# Reading a minibinder interface through its mutations

A tryptophan on a surface loop, with a tyrosine and acidic side chains nearby, marks the site considered here on ADP-ribosylation/crystallin J1 from Mesorhizobium. The binder is a 77-residue miniprotein. Every structure and binding effect below is a computed estimate, plausible perhaps, but never measured.

Target sequence: MSESKPTVTLWRPVGPRELKLIQASGMQAFPPRLPEQPIFYPVTTEAYAVQIARDWNVPASGSGFVTRFDVLKSFLDRYRVEHAGSKAHLEYWIPAEDLPEFNKAIVGKIEVTAAFGKDAKTSG

Starting binder: MPIKPRLSIFPYEEKKNKKGEKIIKFYYTLSYRDEKGNIKALKGEGTVLKKDYKPKYIFEKIIKKKYKINLKYVDYN

In silico complex, binder last:
């Protein structure tokens, strides 16, 4: 029997610039937050991530992408699930200084599961 | 360092007002870290004309005024 540790699947909508940085990590890490952006926001459902990528990333950046990844439950248990709108909009609020440890708690690769917008094809 | 709050808005109803104009009702959450580093949020509901259902408009014309916020920049994601 495999001895794998429990994980939780999470999603994050990203623009093209963040996706390029994730690609540069070998699909293993999210990039550091800018100093003025003190919270990292992974979300708990694909539908919520799709809503953000389509409705916010595309207008703001030309394209939007949905990423999916697994995180060790033992890490994630330190945080509460937060409610950003209706009960369909559940997410985590991860302090930016915790993002390096969050990245180390990712199991496997970050995957792109959806892409939106005309500029989605501009990534090399 | 300037701290940028993040505005999340989510529509829950679209209808016409008495003048026949399309309006959108939405939920919002404004999340941020306070000066002690604690994560906080301001939550509520709003209504705008559909043509004004844009993150920058909602932040500048509704959210900033409601909470009397003097911030020049906000994230939207």
């Amino acid at each position: 029997m495999s001895e794998s540790k429990p994980t939780v699947t999470l999603w994050r909508p990203v623009g093209p610039r963040e996706l390029k940085l994730i690609q540069a990590s070998g699909m293993q890490a999210f990039p550091p937050r800018l100093p003025e952006q003190p919270i990292f926001y992974p979300v708990t459902t694909e539908a919520y991530a799709v809503q953000i990528a389509r409705d916010w990333n595309v207008p703001a950046s030309g394209s939007g992408f949905v990423t999916r990844f697994d995180v060790l439950k033992s890490f994630l248990d330190r945080y509460r699930v937060e409610h950003a709108g209706s009960k369909a909009h559940l997410e985590y609020w991860i302090p930016a200084e915790d993002l390096p440890e969050f990245n180390k708690a990712i199991v496997g690769k970050i995957e792109v599961t959806a892409a939106f917008g005309k500029d989605a094809k501009t990534s090399g | 360092m300037p701290i940028k709050p993040r505005l999340s808005i989510f529509p829950y109803e679209e209808k016409k007002n008495k003048k026949g104009e399309k309006i959108i009702k939405f939920y919002y959450t404004l999340s941020y870290r306070d000066e002690k580093g604690n994560i906080k949020a301001l939550k509520g509901e709003g209504t705008v004309l559909k043509k004004d259902y844009k993150p920058k408009y909602i932040f500048e014309k509704i959210i900033k005024k409601k909470y009397k916020i003097n911030l020049k920049y906000v994230d939207y994601n």

That tryptophan is the target's W93. The binder covers it and its surroundings with three strands, while both ends of the binder chain lie near the target's E36 to P38 loop. Each step mutates the parent sequence, meaning the best design so far.

## Step 1: Y to Q at position 76

The binder's Y76, in its C-terminal loop, only grazes target W56. Glutamine is predicted to be neutral, and the parent sequence stands. Q76 brushes target R33, E36, Q37, P38 and Y41, while binder D75 loses its hydrogen bond to target Q37. One loose arrangement seems to replace another.

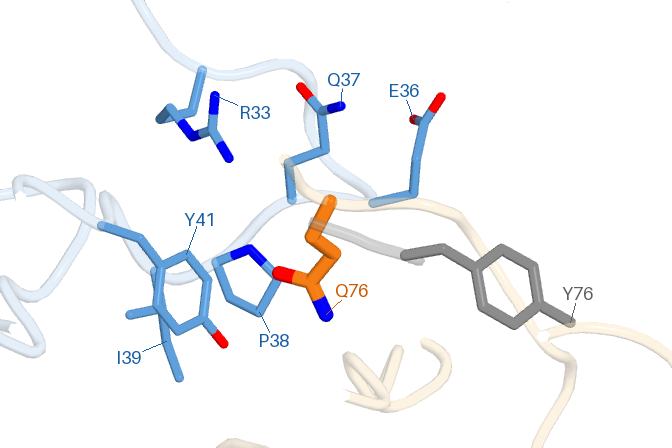
Y to Q at position 76 near target E36 to I39, with the old binder laid onto the new pose, the old side chain gray, the new orange and target residues blue. The close-ups each come from a single predicted structure, whose polar contacts are dashed; some don't hold up in repeat predictions, and the text doesn't count them.

## Step 2: D to P at position 75

In the same loop, D75 lies against target Q37 and hydrogen-bonds to it. Predicted binding is improved with proline, which is carried forward. P75 has no stable target contact, but binder L7 now meets target W56, and binder K4 loosens from target E36. Proline may help by restricting the tail's backbone.

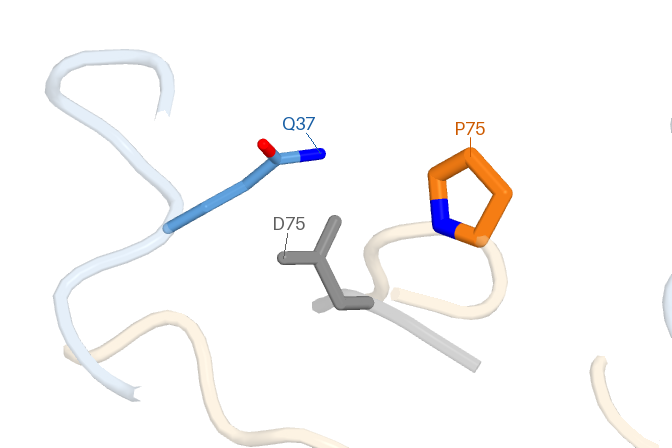
D to P at position 75, beside target Q37.

## Step 3: K to P at position 4 and Y to Q at position 76

The binder's K4, in the N-terminal loop, skims target E36, while Y76 now rests on target W56 and A60. The predicted effect is positive, and both mutations join the parent sequence.

Both new residues touch the target only lightly. Binder I3 gains contact with target P38, and binder N77 replaces L7 and P55 against target W56. The chain ends may be settling better, but neither mutation can take sole credit, since step 1 tested Q76 in a different background.

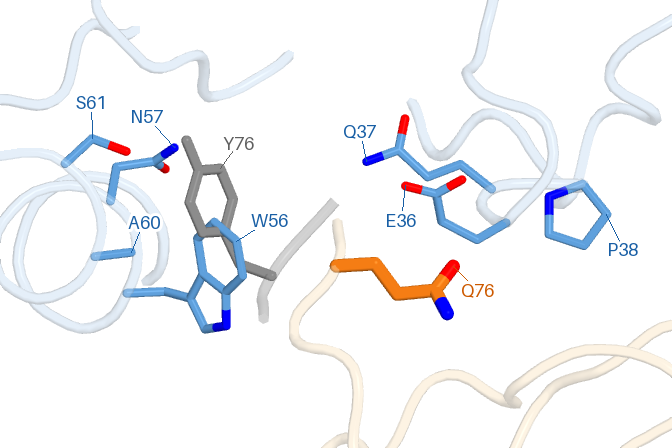
Y to Q at position 76, with target E36, Q37, P38, W56 and A60.

## Step 4: S to K at position 31 and Q to Y at position 76

On the binder's second strand, S31 hydrogen-bonds to target Y41 and sits against W93; the tail's Q76 makes only glancing contacts. The pair is predicted to be strongly deleterious and is dropped. The binder can no longer be placed reliably. Lysine may be too long for the serine's space, though its effect is not isolated.

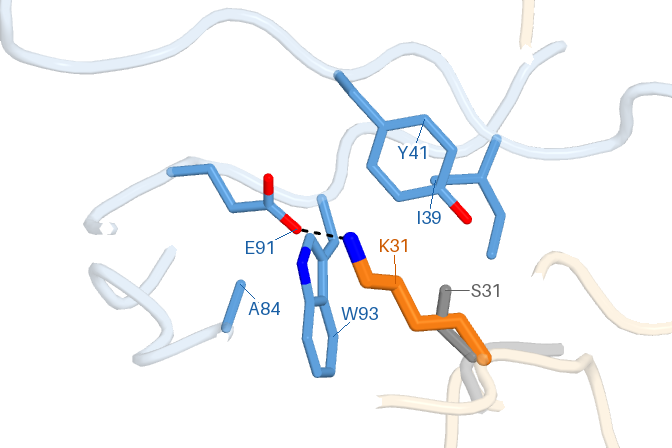
S to K at position 31, among target Y41, E91 and W93.

## Step 5: R to K at position 33

The second strand's R33 forms a salt bridge with target E97, hydrogen-bonds to the P38 backbone and lies along target P38, I39 and P95. Predicted binding is essentially unchanged, so arginine stays. Lysine keeps only the salt bridge and the packing against P38, suggesting that a long, positive side chain supplies most of what matters here.

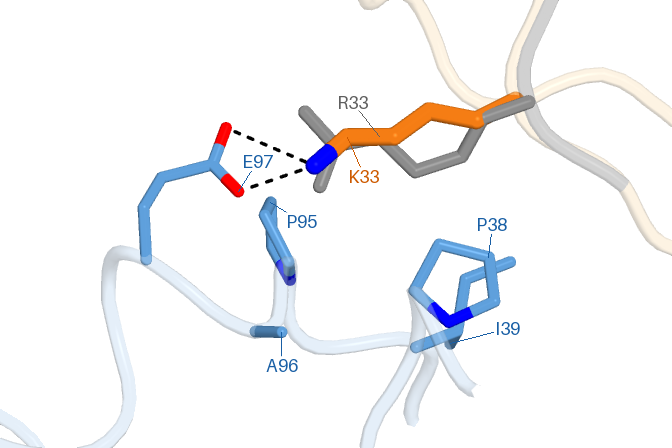
R to K at position 33, with target P38, I39, P95 and E97.

## Step 6: R to M at position 6 and K to Q at position 43

R6, on the binder's first strand, leans on target Y41 and pairs with E91. K43, on the third, hydrogen-bonds to the backbone of target H83. The predicted effect is sharply negative, and neither mutation is kept. No dependable complex emerges. Two positive charges with polar partners vanish together, so either loss could be responsible.

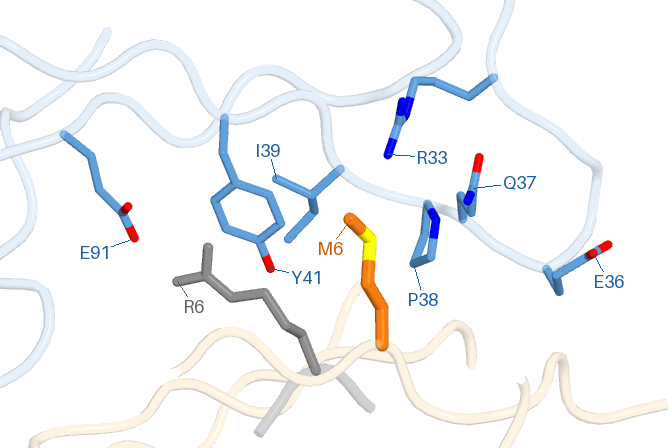
R to M at position 6, near target Y41 and E91.

## Step 7: I to L at position 3 and K to S at position 43

The binder's loop residue I3 contacts target P38, and its K43 reaches the target's H83 backbone. Predicted binding is greatly reduced, leaving the parent sequence in place.

The binder shifts: L3 meets target I39, S43 finds no steady partner, binder F10 trades target A84 and G85 for Q51, and binder T29 leaves target W93. Serine is probably too short to reach H83, although this step cannot separate the two mutations.

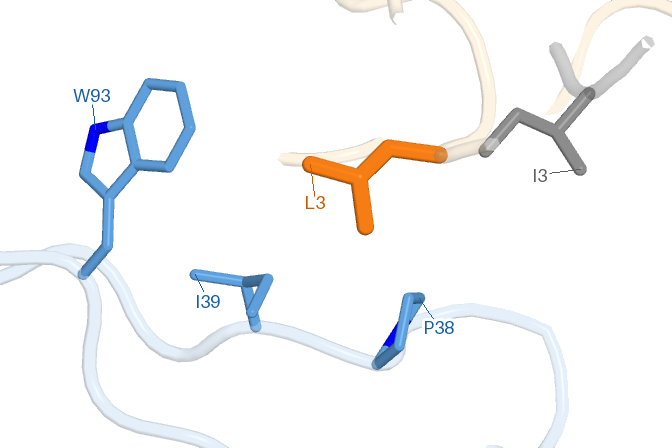
I to L at position 3 near target P38, I39 and W93, with the old binder laid onto the new pose.

## Step 8: R to L at position 6

Here binder R6, the partner of target Y41 and E91, changes alone. Leucine is predicted to be highly deleterious and is discarded. The binder's placement becomes uncertain. Leucine could offer the tyrosine a nonpolar surface, but it has no charge for the glutamate, which likely explains the loss.

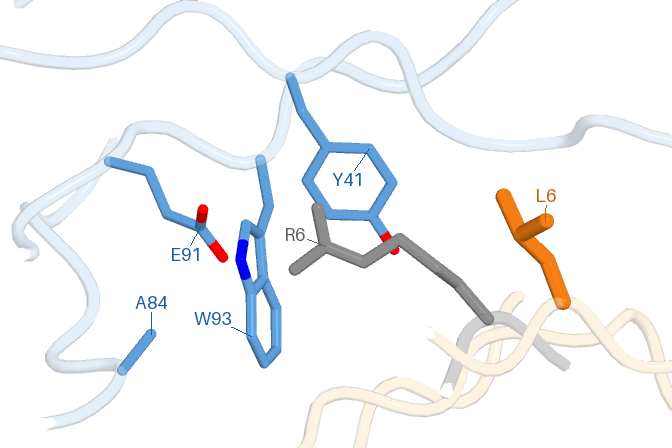
R to L at position 6, with target Y41, A84, E91 and W93.

## Step 9: F to S at position 10 and I to L at position 39

The first strand's F10 nestles among target Y48, A84, G85 and H89. The binder's I39, on the third strand, touches the target's own I39, W93 and P95. Together the mutations have a large negative predicted effect and are rejected. No trustworthy pose remains. Removing the aromatic ring is the more drastic change, but leucine's different branching may also matter.

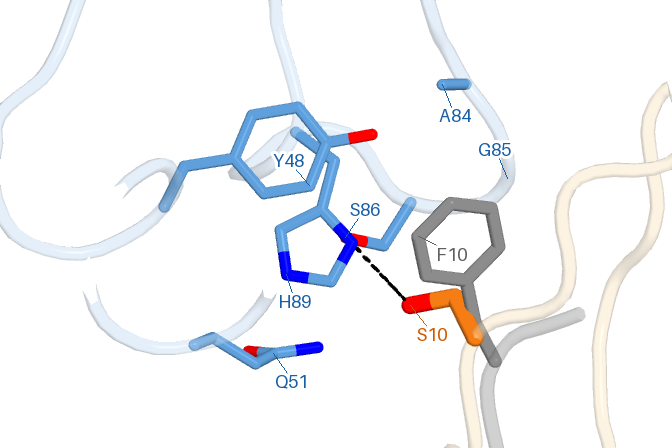
F to S at position 10, among target Y48, A84, G85 and H89.

## Step 10: T to R at position 29

T29, on the binder's second strand, hydrogen-bonds to the backbone of target A84 and fits against A84 and W93. With arginine, predicted binding is severely reduced, so threonine remains. The variant has no well-defined position on the target, plausibly because a long, charged side chain cannot fit where a short one bonds at close range.

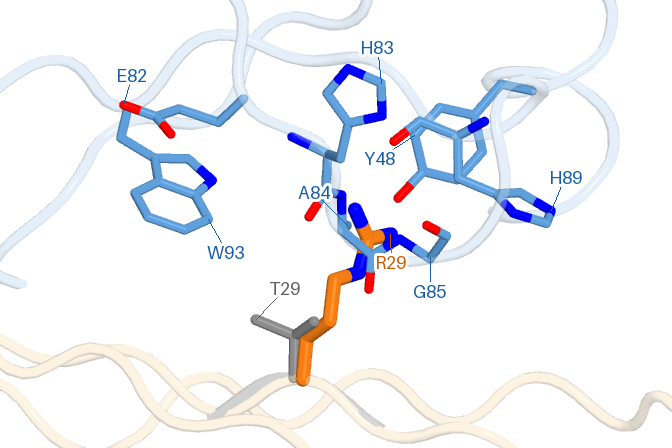
T to R at position 29 near target A84 and W93, with the variant laid onto the earlier design's pose.

## Step 11: K to I at position 43

Binder K43, hydrogen-bonded to the target's H83 backbone, now changes by itself. The mutation is predicted to be very deleterious and is set aside. The modelled complex is unreliable. Isoleucine lacks both lysine's reach and its amino group, so the lost bond is a likely cause, consistent with steps 6 and 7.

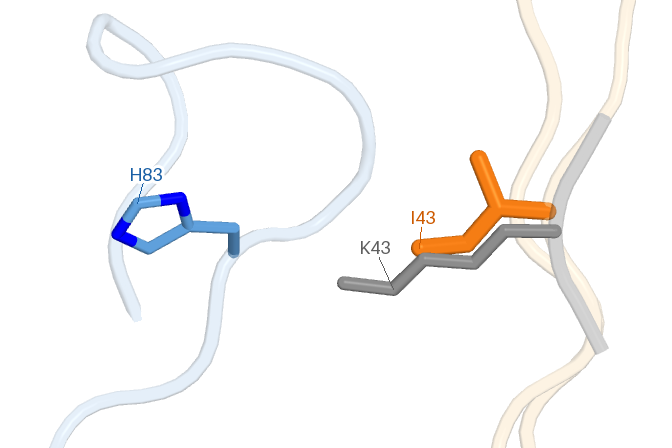
K to I at position 43, beside target H83.

## Step 12: P to Y at position 75

In the current parent sequence, the tail's P75 rests against target W56. Tyrosine has a strongly negative predicted effect, and proline is retained. Y75 also contacts W56, where binder P55 returns and binder N77 drops away. These contacts hardly explain so large a change; proline's hold on the backbone may be what is missing.

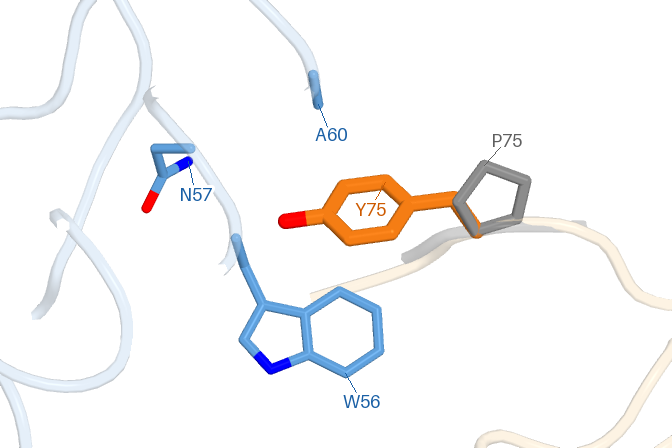
P to Y at position 75, with target W56, N57 and A60.

## Step 13: V to H at position 74

The binder's loop residue V74 scarcely reaches target E36. Histidine is predicted to be neutral and is not adopted. It makes no lasting target contact, so this position probably contributes little to the interface.

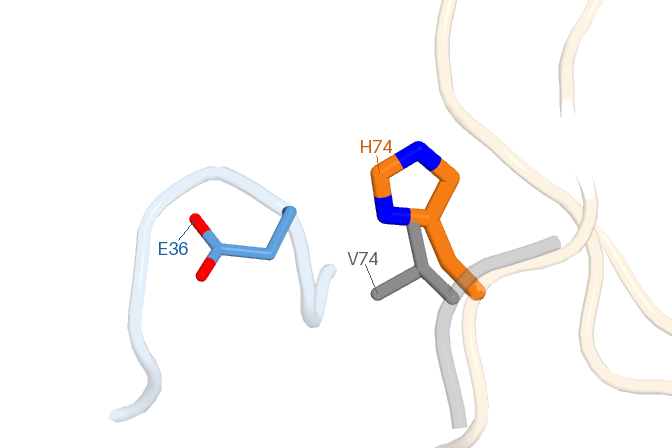
V to H at position 74, near target E36.

## Step 14: S to F at position 31 and N to H at position 77

Binder S31 bonds to target Y41 beside W93. The terminal N77 touches target W56 and makes backbone hydrogen bonds with target R12 and R33. Predicted binding is much reduced, and both mutations are abandoned. With no credible pose to inspect, crowding at position 31 is a reasonable guess, as in step 4, but histidine may also disturb the terminus.

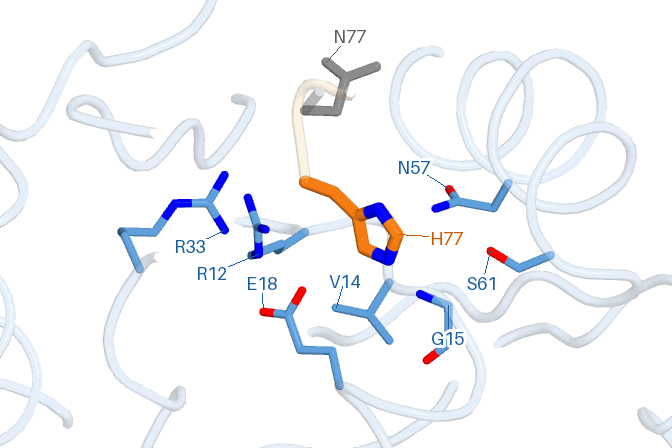
N to H at position 77, near target R12 and R33.

## Step 15: R to Q at position 6

Glutamine puts a polar, uncharged group where binder R6 meets target Y41 and E91. The predicted effect is heavily negative, so arginine stays. Again the binder finds no convincing placement. Since leucine fares similarly, polarity alone seems insufficient, and arginine's charge and reach probably count.

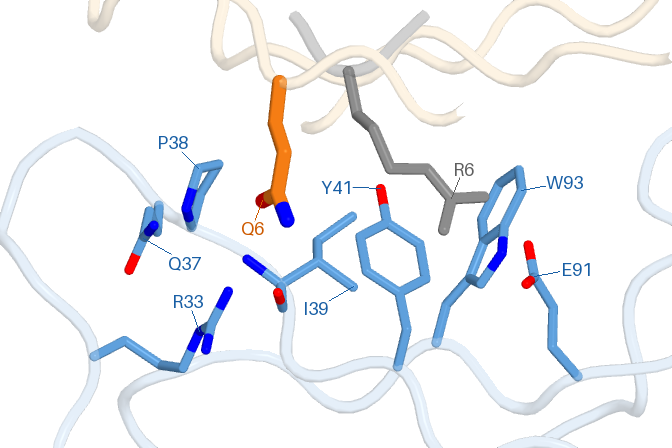
R to Q at position 6, with target Y41, E91 and W93.

## Step 16: R to I at position 6 and S to T at position 31

Binder R6 and S31 both contact target Y41, the former also engaging E91 and the latter W93. This combination is predicted to be severely deleterious and is not kept. Its pose is unresolved. Losing arginine could account for that alone, so tolerance for threonine remains unknown.

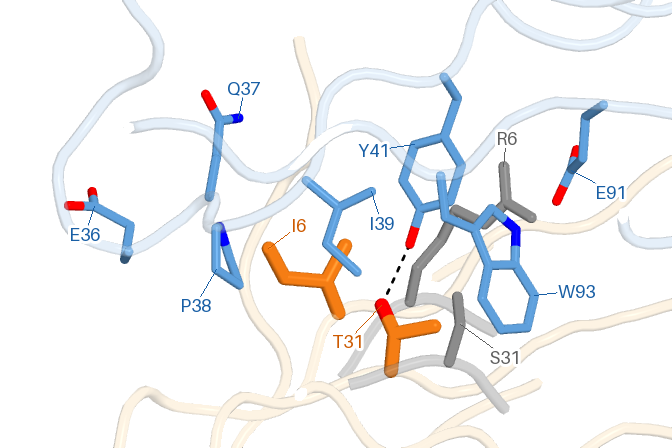
R to I at position 6 and S to T at position 31, around target Y41, E91 and W93.

## Step 17: I to L at position 3

Binder I3, lying against target P38, is the only residue changed. Leucine is predicted to be beneficial and enters the parent sequence. It contacts the same proline, so the gain has no obvious cause beyond a possibly better fit. This points to serine at position 43 as the likelier problem in step 7.

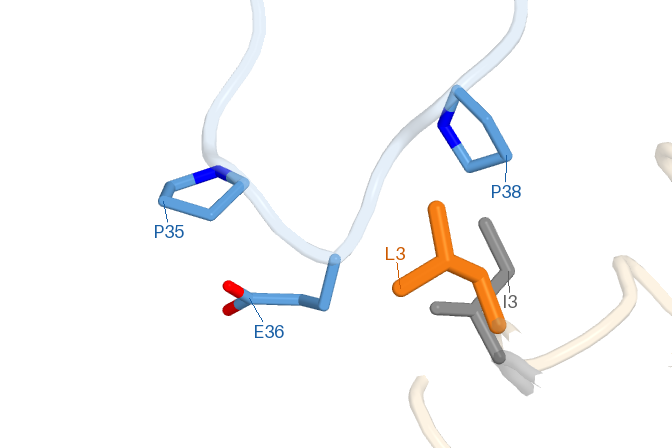
I to L at position 3, beside target P35, E36 and P38.

## What the target asks of a binder

The best design overall carries L3, P4, P75 and Q76, and its predicted binding is greatly improved over the start.

Final binder: MPLPPRLSIFPYEEKKNKKGEKIIKFYYTLSYRDEKGNIKALKGEGTVLKKDYKPKYIFEKIIKKKYKINLKYVPQN

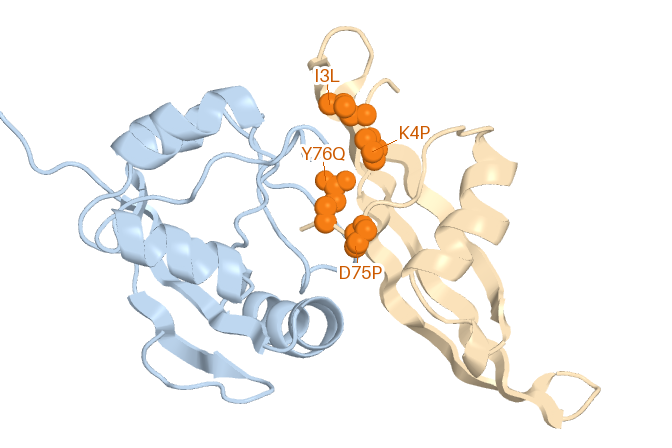
The final complex, with the target pale blue, the binder pale orange and side chains that differ from the start as orange spheres.

The predictions favor long, positive side chains at three binder positions: arginine at 6 for target E91 and Y41, lysine at 43 for the target's H83 backbone, and arginine or lysine at 33 for target E97. Target W93 is covered by compact binder residues, the hydrogen-bonding T29 and S31 and the nonpolar I39 and A41, while binder F10 lies against target A84, G85 and H89. Near the binder's ends, the predictions prefer leucine at 3 and proline at 75, with P4 and Q76 supported only as a pair.

They argue against uncharged replacements at 6 or 43, arginine at 29 and tyrosine at 75. Bulk at 31 and loss of the ring at 10 also look risky, although those mutations appear only alongside others.